Target: prophage protein.

Target sequence: MEIITRIDAAKRGLKRYYTGKTCKHGHDSERWVYNGHCVECTMESNRRIRAEIKQIMINSSPQHSS

Starting binder sequence: MSKIKKILLKQYRESIIQIIEVRQELGIPDEEGDDGGIDPVEMEETVDKVENEEEPSEEVLEKMMFFIIMLRIILKRLIKRLAALN

Here is the predicted structure of the unmutated complex.
Amino acid sequence: MEIITRIDAAKRGLKRYYTGKTCKHGHDSERWVYNGHCVECTMESNRRIRAEIKQIMINSSPQHSS
Amino acid sequence: MSKIKKILLKQYRESIIQIIEVRQELGIPDEEGDDGGIDPVEMEETVDKVENEEEPSEEVLEKMMFFIIMLRIILKRLIKRLAALN
């Protein structure tokens, strides 16, 4: 991945940028231009939350309610 | 509406650039964590749809406008902080 600064990525209309550095959780990942956060951290959090919601919906589904 | 699509994309990009510039003036590190409550995944998906679809749905355009409003609220707060340093 090409290294680009946050402001330069924003001026080019990109949604993510790459610093060449790992985040505080050890991901070698792009960051969101909007908030500077690691994309992989966001995706891990979202996967965890989605799994929790999916389990709740399965437990509440008419086909799966007991 | 091709014209409204161009306006929204321009407003989005300008808002993002201004937020980054004001944060830099404030000395806030790029990795600093106040995200303003916008899900960047949902925002990216919405912006991609507006950019790539010839006629984005009304729902997509409404989401885009909502994100721009939220970005401008974030920007207004940052500008207030910058003004307070003077």

All structures and binding outcomes here are predictions from computer-built interfaces, not measurements.

## Variant 1

Q: The binder gets valine in place of Ile20, aspartate in place of Glu31 and alanine in place of Pro40. Ile20 rests on target Arg6 and Ile7, Glu31 grazes target Arg31, and Pro40 lies against target Trp32. Does this variant bind more tightly than the running best, the starting design?

A: No; predicted binding is weaker. Val20 and Ala40 keep their partners, and Asp31 forms a salt bridge with target Arg31. However, binder Asp30 loses its packing and backbone hydrogen bond with target Arg6, which may outweigh its new bond to target Tyr17.

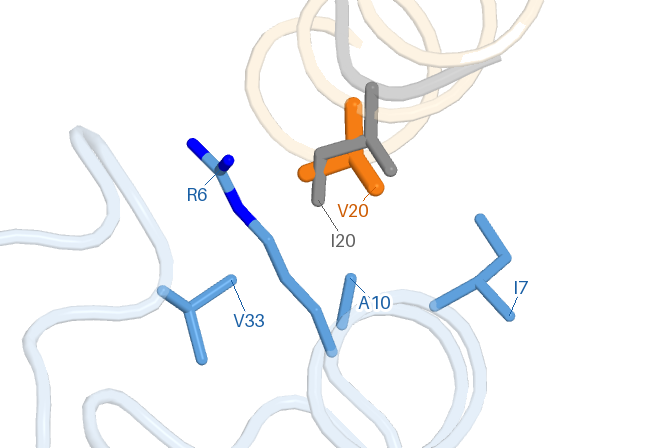
Valine (orange) in place of Ile20 (gray), beside target Arg6 and Ile7 (blue). Each close-up shows one of several predicted models, with close polar atoms joined by dashes; the text goes by what most predictions agree on, which may be fewer bonds.

## Variant 2

Q: Binder Ile16 and Leu71 both touch target Tyr34, while Arg23 sits near the like-charged target Arg6. Rate alanine in place of Ile16, threonine in place of Arg23 and phenylalanine in place of Leu71: helps, hurts, or neutral?

A: Hurts, by prediction. Phe71 still meets target Tyr34, but Ala16 and Thr23 make no lasting contact. Shrinking Ile16 may cost more hydrophobic packing than the relief of repulsion repays.

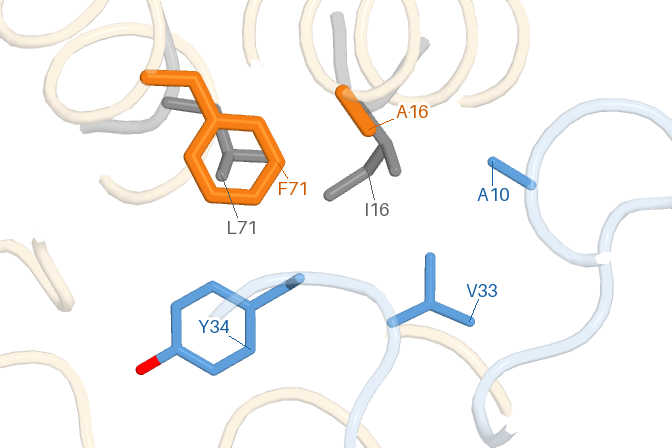
Alanine in place of Ile16 and phenylalanine in place of Leu71, near target Tyr34.

## Variant 3

Q: Binder Ile16 touches target Tyr34, and Asp30 and Glu51 form salt bridges with target Arg6 and Lys15, respectively. With leucine in place of Ile16, glutamate in place of Asp30 and glutamine in place of Glu51, is the variant worse at binding than the running best?

A: Yes, it is predicted to be far worse. Leu16 keeps its contact, but Glu30 leaves target Arg6 for Tyr17, and neutral Gln51 only brushes target Lys15. Losing two salt bridges is a plausible cause.

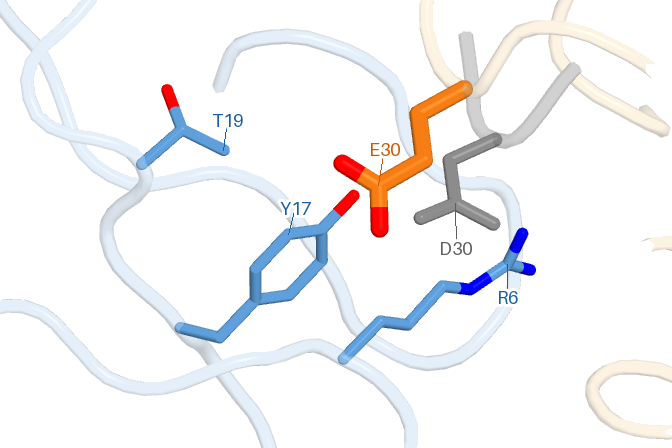
Glutamate in place of Asp30, with target Arg6 and Tyr17.

## Variant 4

Q: Binder Ile20 touches target Arg6 and Ile7, Arg23 lies near that same arginine, and Asp48 pairs with target Lys15. True or false: with valine in place of Ile20, tyrosine in place of Arg23 and asparagine in place of Asp48, the binder no longer binds as well as the running best.

A: False; it is predicted to bind better, and becomes the running best. Val20 adds target Val33 to its contacts, Tyr23 lightly touches target Arg6, and Asn48 hydrogen-bonds to target Lys15. Removing a positive charge beside an arginine may help, though no mutation is tested alone.

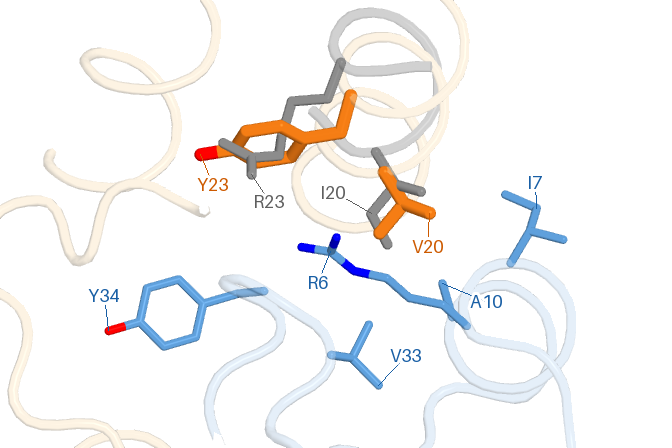
Valine in place of Ile20 and tyrosine in place of Arg23, with target Arg6, Ile7 and Val33.

## Variant 5

Q: On the binder's second helix, Glu44 forms a salt bridge with target Arg16, Val47 rests on target Lys15, and Glu51 pairs with that lysine. With tryptophan in place of Glu44, isoleucine in place of Val47 and leucine in place of Glu51, is affinity enhanced over the running best?

A: No, predicted affinity is greatly diminished. Of the three, only Trp44 still holds target Lys15, and both salt bridges vanish. Hydrophobic side chains seem poor substitutes for acids on this positive patch.

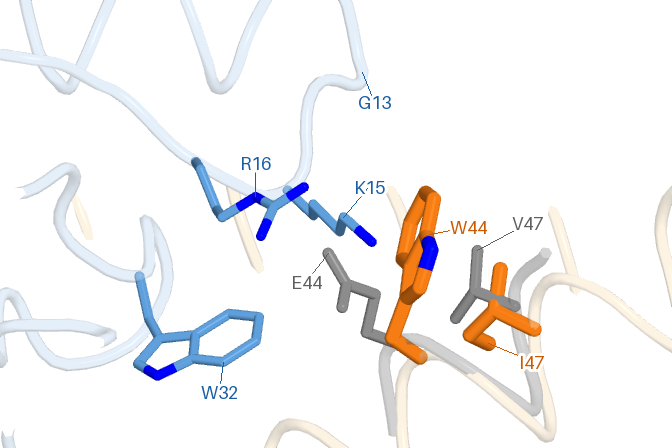
Tryptophan in place of Glu44 and isoleucine in place of Val47, near target Lys15 and Arg16.

## Variant 6

Q: Binder Arg13 grazes target Gly13, Glu31 contacts target Cys23, Lys24, Arg31 and His37, Gly33 makes backbone bonds to target Asn35 and His37, and Glu51 pairs with target Lys15. Do serine in place of Arg13, aspartate in place of Glu31, lysine in place of Gly33 and tryptophan in place of Glu51 tighten binding?

A: No; predicted binding is much weaker. Ser13 just reaches target Ala10, Asp31 keeps only its salt bridge to target Arg31, Lys33 loses the bond to target Asn35, and Trp51 finds no stable partner. A less anchored loop and the missing acid at 51 may both matter.

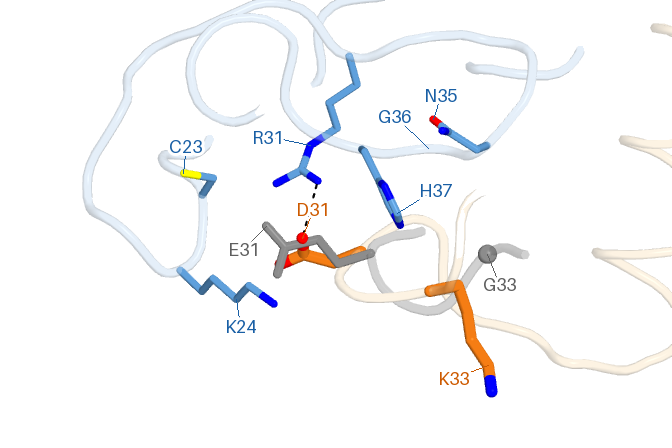
Aspartate in place of Glu31 and lysine in place of Gly33, near target Arg31, Asn35 and His37.

## Variant 7

Q: In the binder's loop, Asp30 engages target Arg6 and Tyr17, and Glu31 pairs with target Arg31; Lys49 and Phe66 have no regular target contact. Rate glutamate in place of Asp30, aspartate in place of Glu31, arginine in place of Lys49 and methionine in place of Phe66: helps, hurts, or neutral?

A: Helps, in the prediction, and this becomes the running best. Glu30 keeps the hydrogen bond to target Tyr17, and both acids now form salt bridges with target Arg31. Asp31 also bonds to the backbone of target Lys24, while Arg49 and Met66 make no lasting contact. Each loop mutation appeared separately in weaker variants, so they may work best together.

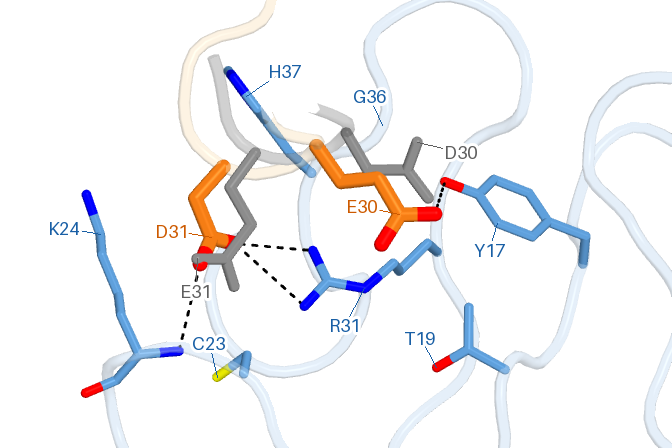
Glutamate in place of Asp30 and aspartate in place of Glu31, with target Tyr17, Lys24 and Arg31.

## Variant 8

Q: Binder Gln24 brushes target Ile7, Ile38 holds target Tyr34 by packing and a backbone bond, and Glu51 pairs with target Lys15. With aspartate in place of Gln24, methionine in place of Ile38 and arginine in place of Glu51, is the variant worse than the running best?

A: Yes, much worse in predicted binding. Asp24 loses touch and Met38 loses the backbone bond. Arg51 bonds to the backbone of target Gly13 but sits near Lys15, probably turning attraction into repulsion.

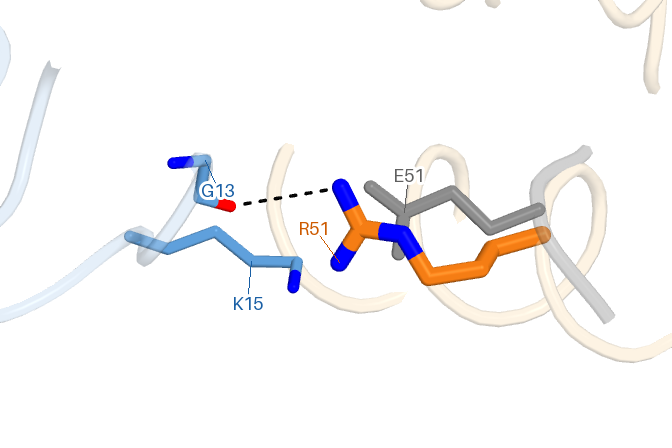
Arginine in place of Glu51, with target Gly13 and Lys15.

## Variant 9

Q: Binder Tyr23 rests on target Arg6, Glu30 and Asp31 share target Arg31, and Met66 has no regular target partner. True or false: with arginine in place of Tyr23, aspartate in place of Glu30, glutamate in place of Asp31 and phenylalanine in place of Met66, the binder no longer binds as well.

A: True, it is expected to bind less well. These reversions put Arg23 back beside target Arg6 and return Asp30 to that arginine, leaving only Glu31 on target Arg31. Phe66 gains no contact. Renewed repulsion and the split acid pair could both contribute.

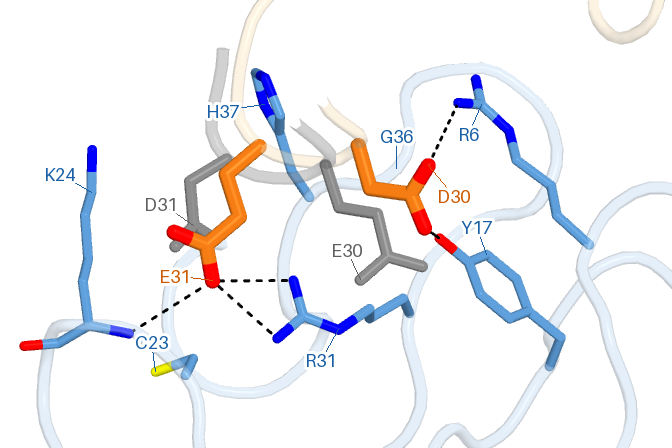
Aspartate in place of Glu30 and glutamate in place of Asp31, with target Arg6 and Arg31.

## Variant 10

Q: Binder Tyr23, Gln24, Pro40 and Glu51 meet target Arg6, Ile7 (lightly), Trp32 and Lys15, respectively. Do histidine in place of Tyr23, glutamate in place of Gln24, asparagine in place of Pro40 and arginine in place of Glu51 enhance affinity?

A: No, computed affinity is sharply diminished. His23 adds a hydrogen bond to target Arg6, and Glu24 and Asn40 keep the old contacts. Arg51 again faces the like-charged target Lys15, making it the leading suspect.

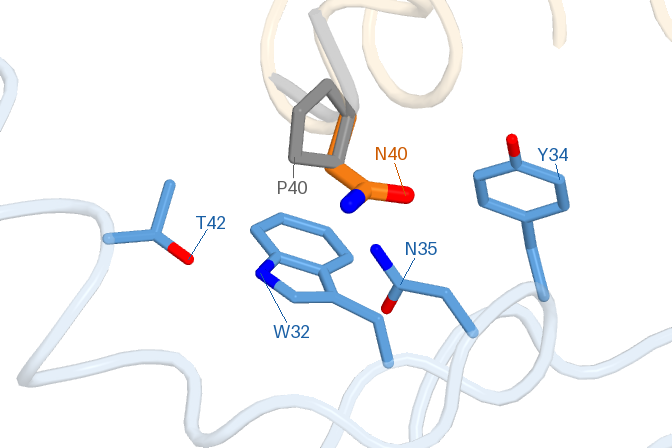
Asparagine in place of Pro40, near target Trp32 and Tyr34.

## Variant 11

Q: Binder Ile16 touches target Ala10 and Tyr34, Ile17 touches target Ala10 and Lys11, and Glu44 and Glu51 pair with target Arg16 and Lys15. Do leucine in place of Ile16, valine in place of Ile17, arginine in place of Glu44 and tryptophan in place of Glu51 tighten binding?

A: No; modelled binding is far weaker. Leu16 trades target Ala10 for Val33, and Val17 keeps its partners. The charge changes probably matter more: Arg44 lies against the positive target Arg16, and Trp51 forms no lasting contact.

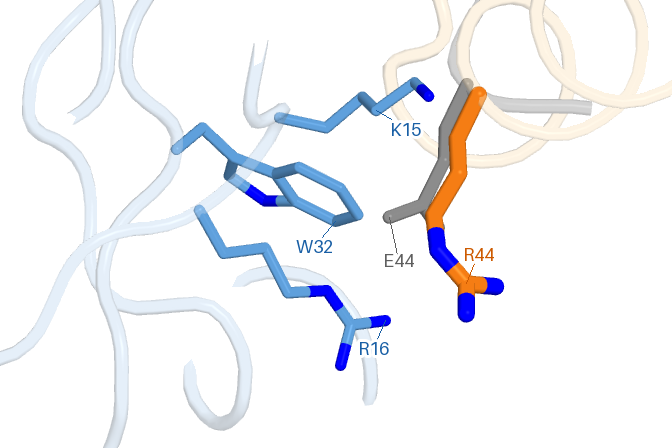
Arginine in place of Glu44, with target Lys15, Arg16 and Trp32.

## Variant 12

Q: Binder Glu30 and Asp31 pair with target Arg31, Asp35 makes a backbone bond to target Tyr34, and Glu44 pairs with target Arg16. Rate threonine in place of Glu30, serine in place of Asp31, asparagine in place of Asp35 and aspartate in place of Glu44: helps, hurts, or neutral?

A: Hurts badly, by prediction. Asn35 keeps its bond, and Asp44 pairs with both target Lys15 and Arg16. But Thr30 only skims the surface and Ser31 disengages, suggesting that small neutral groups cannot replace the loop's acids.

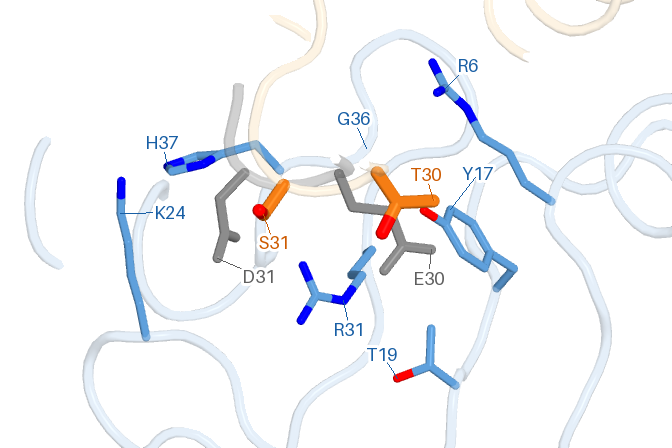
Threonine in place of Glu30 and serine in place of Asp31, near target Tyr17 and Arg31.

## Variant 13

Q: Binder Ile16 and, faintly, Ile19 touch target Tyr34, while Tyr23 rests on target Arg6 and Pro40 on target Trp32. With leucine in place of Ile16, tyrosine in place of Ile19, glutamine in place of Tyr23 and serine in place of Pro40, is the variant worse?

A: Yes, it is predicted to be far worse. Leu16, Tyr19 and Ser40 all contact target Tyr34, and Gln23 hydrogen-bonds to target Arg6. Yet binder Asp35 and Ile74 lose their hold on that tyrosine, so the additions may disturb an existing fit.

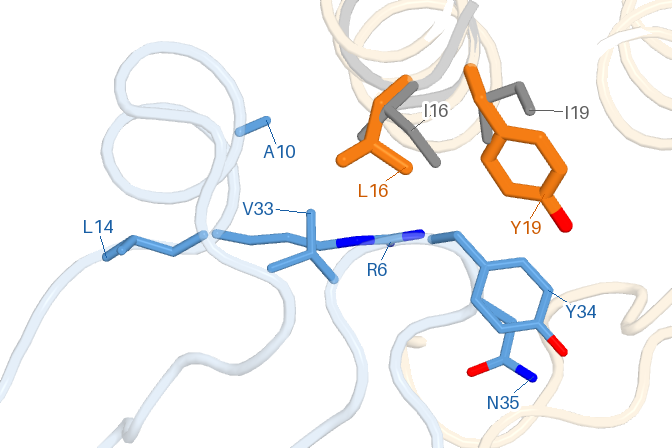
Leucine in place of Ile16 and tyrosine in place of Ile19, near target Val33, Tyr34 and Asn35.

## Variant 14

Q: Binder Arg13 grazes target Gly13, Val20 touches target Arg6 and Ile7, Asp31 holds target Lys24 and Arg31, and Glu32 brushes target His37. True or false: with histidine in place of Arg13, isoleucine in place of Val20, serine in place of Asp31 and glutamine in place of Glu32, the binder no longer binds as well.

A: True, it is predicted to bind much less well. His13 settles on target Gly13, Ile20 keeps the same partners, and Gln32 loses touch. Ser31 makes only a backbone bond to target His37, so the lost salt bridge is a likely factor.

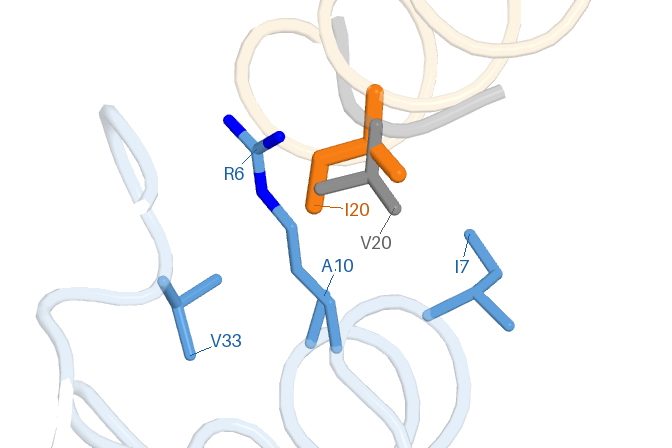
Isoleucine in place of Val20, with target Arg6 and Ile7.

## Variant 15

Q: Binder Arg13 grazes target Arg12 and Gly13, Tyr23 rests on target Arg6, and Glu51 pairs with target Lys15. Do tyrosine in place of Arg13, isoleucine in place of Tyr23 and valine in place of Glu51 enhance affinity?

A: No, expected affinity is greatly diminished. Tyr13 lies against target Gly13 and Ile23 against target Arg6, but Val51 has no stable partner. Suspicion again falls on the missing salt bridge to target Lys15.

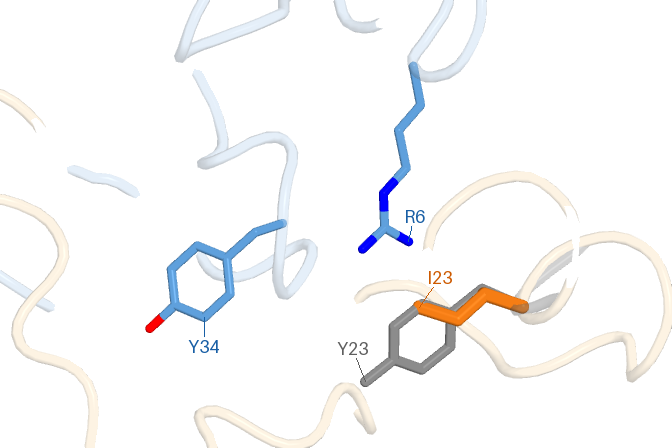
Isoleucine in place of Tyr23, with target Arg6 and Tyr34.

## Variant 16

Q: Binder Glu30 and Asp31 pair with target Arg31, Glu44 with target Arg16, and Glu51 with target Lys15. Do lysine in place of Glu30, arginine in place of Asp31, tyrosine in place of Glu44 and arginine in place of Glu51 tighten binding?

A: No; predicted binding is far weaker, and the variant cannot be placed reliably on the target. Its contacts are therefore unknown, but removing four acids and making three of them basic probably sets the binder against the target's positive charges.

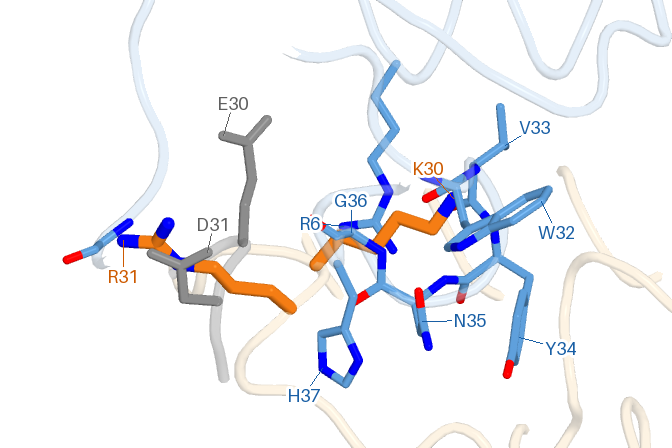
Lysine in place of Glu30 and arginine in place of Asp31, laid onto the earlier design's pose, with target Arg6, Lys24 and His37.

## The final design and its target

Variant 7 is the overall best, with a confidently modelled interface and far better predicted binding than the start. It carries Val20, Tyr23 and Asn48 from variant 4, plus Glu30, Asp31, Arg49 and Met66.

Final sequence: MSKIKKILLKQYRESIIQIVEVYQELGIPEDEGDDGGIDPVEMEETVNRVENEEEPSEEVLEKMMMFIIMLRIILKRLIKRLAALN

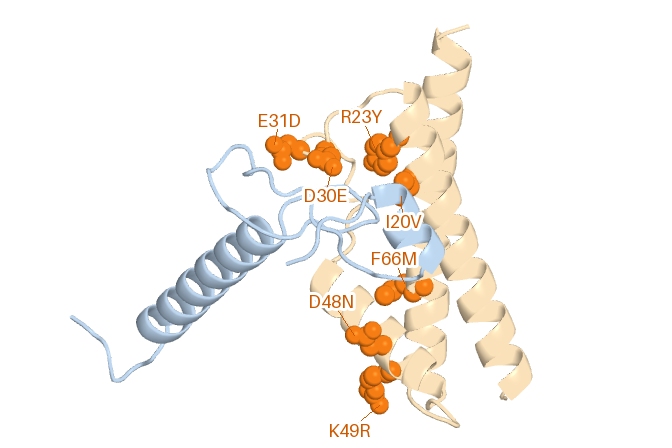
The final complex, with the target pale blue, the binder pale orange and side chains that differ from the start as orange spheres.

The predictions favor acids facing the target's basic residues: binder Glu30 and Asp31 at target Arg31, Glu44 at target Arg16, and Glu51 at target Lys15. Every variant that replaces Glu51 fares far worse, although each also carries other mutations. Neutral Asn48 is tolerated beside that same lysine.

They also favor retaining hydrophobic packing: binder Ile16, Ile38, Met43, Leu71 and Ile74 around target Tyr34, Pro40 and Val41 on target Trp32, and Ile17 and Val20 along the target's first helix. Uncharged Tyr23 appears to suit target Arg6, while backbone bonds from binder Gly33, Asp35 and Ile38 help seat the loop.

They disfavor positive charges facing target Arg6, Lys15 or Arg16, neutral replacements for the four key acids, and changes that loosen the contacts around target Tyr34.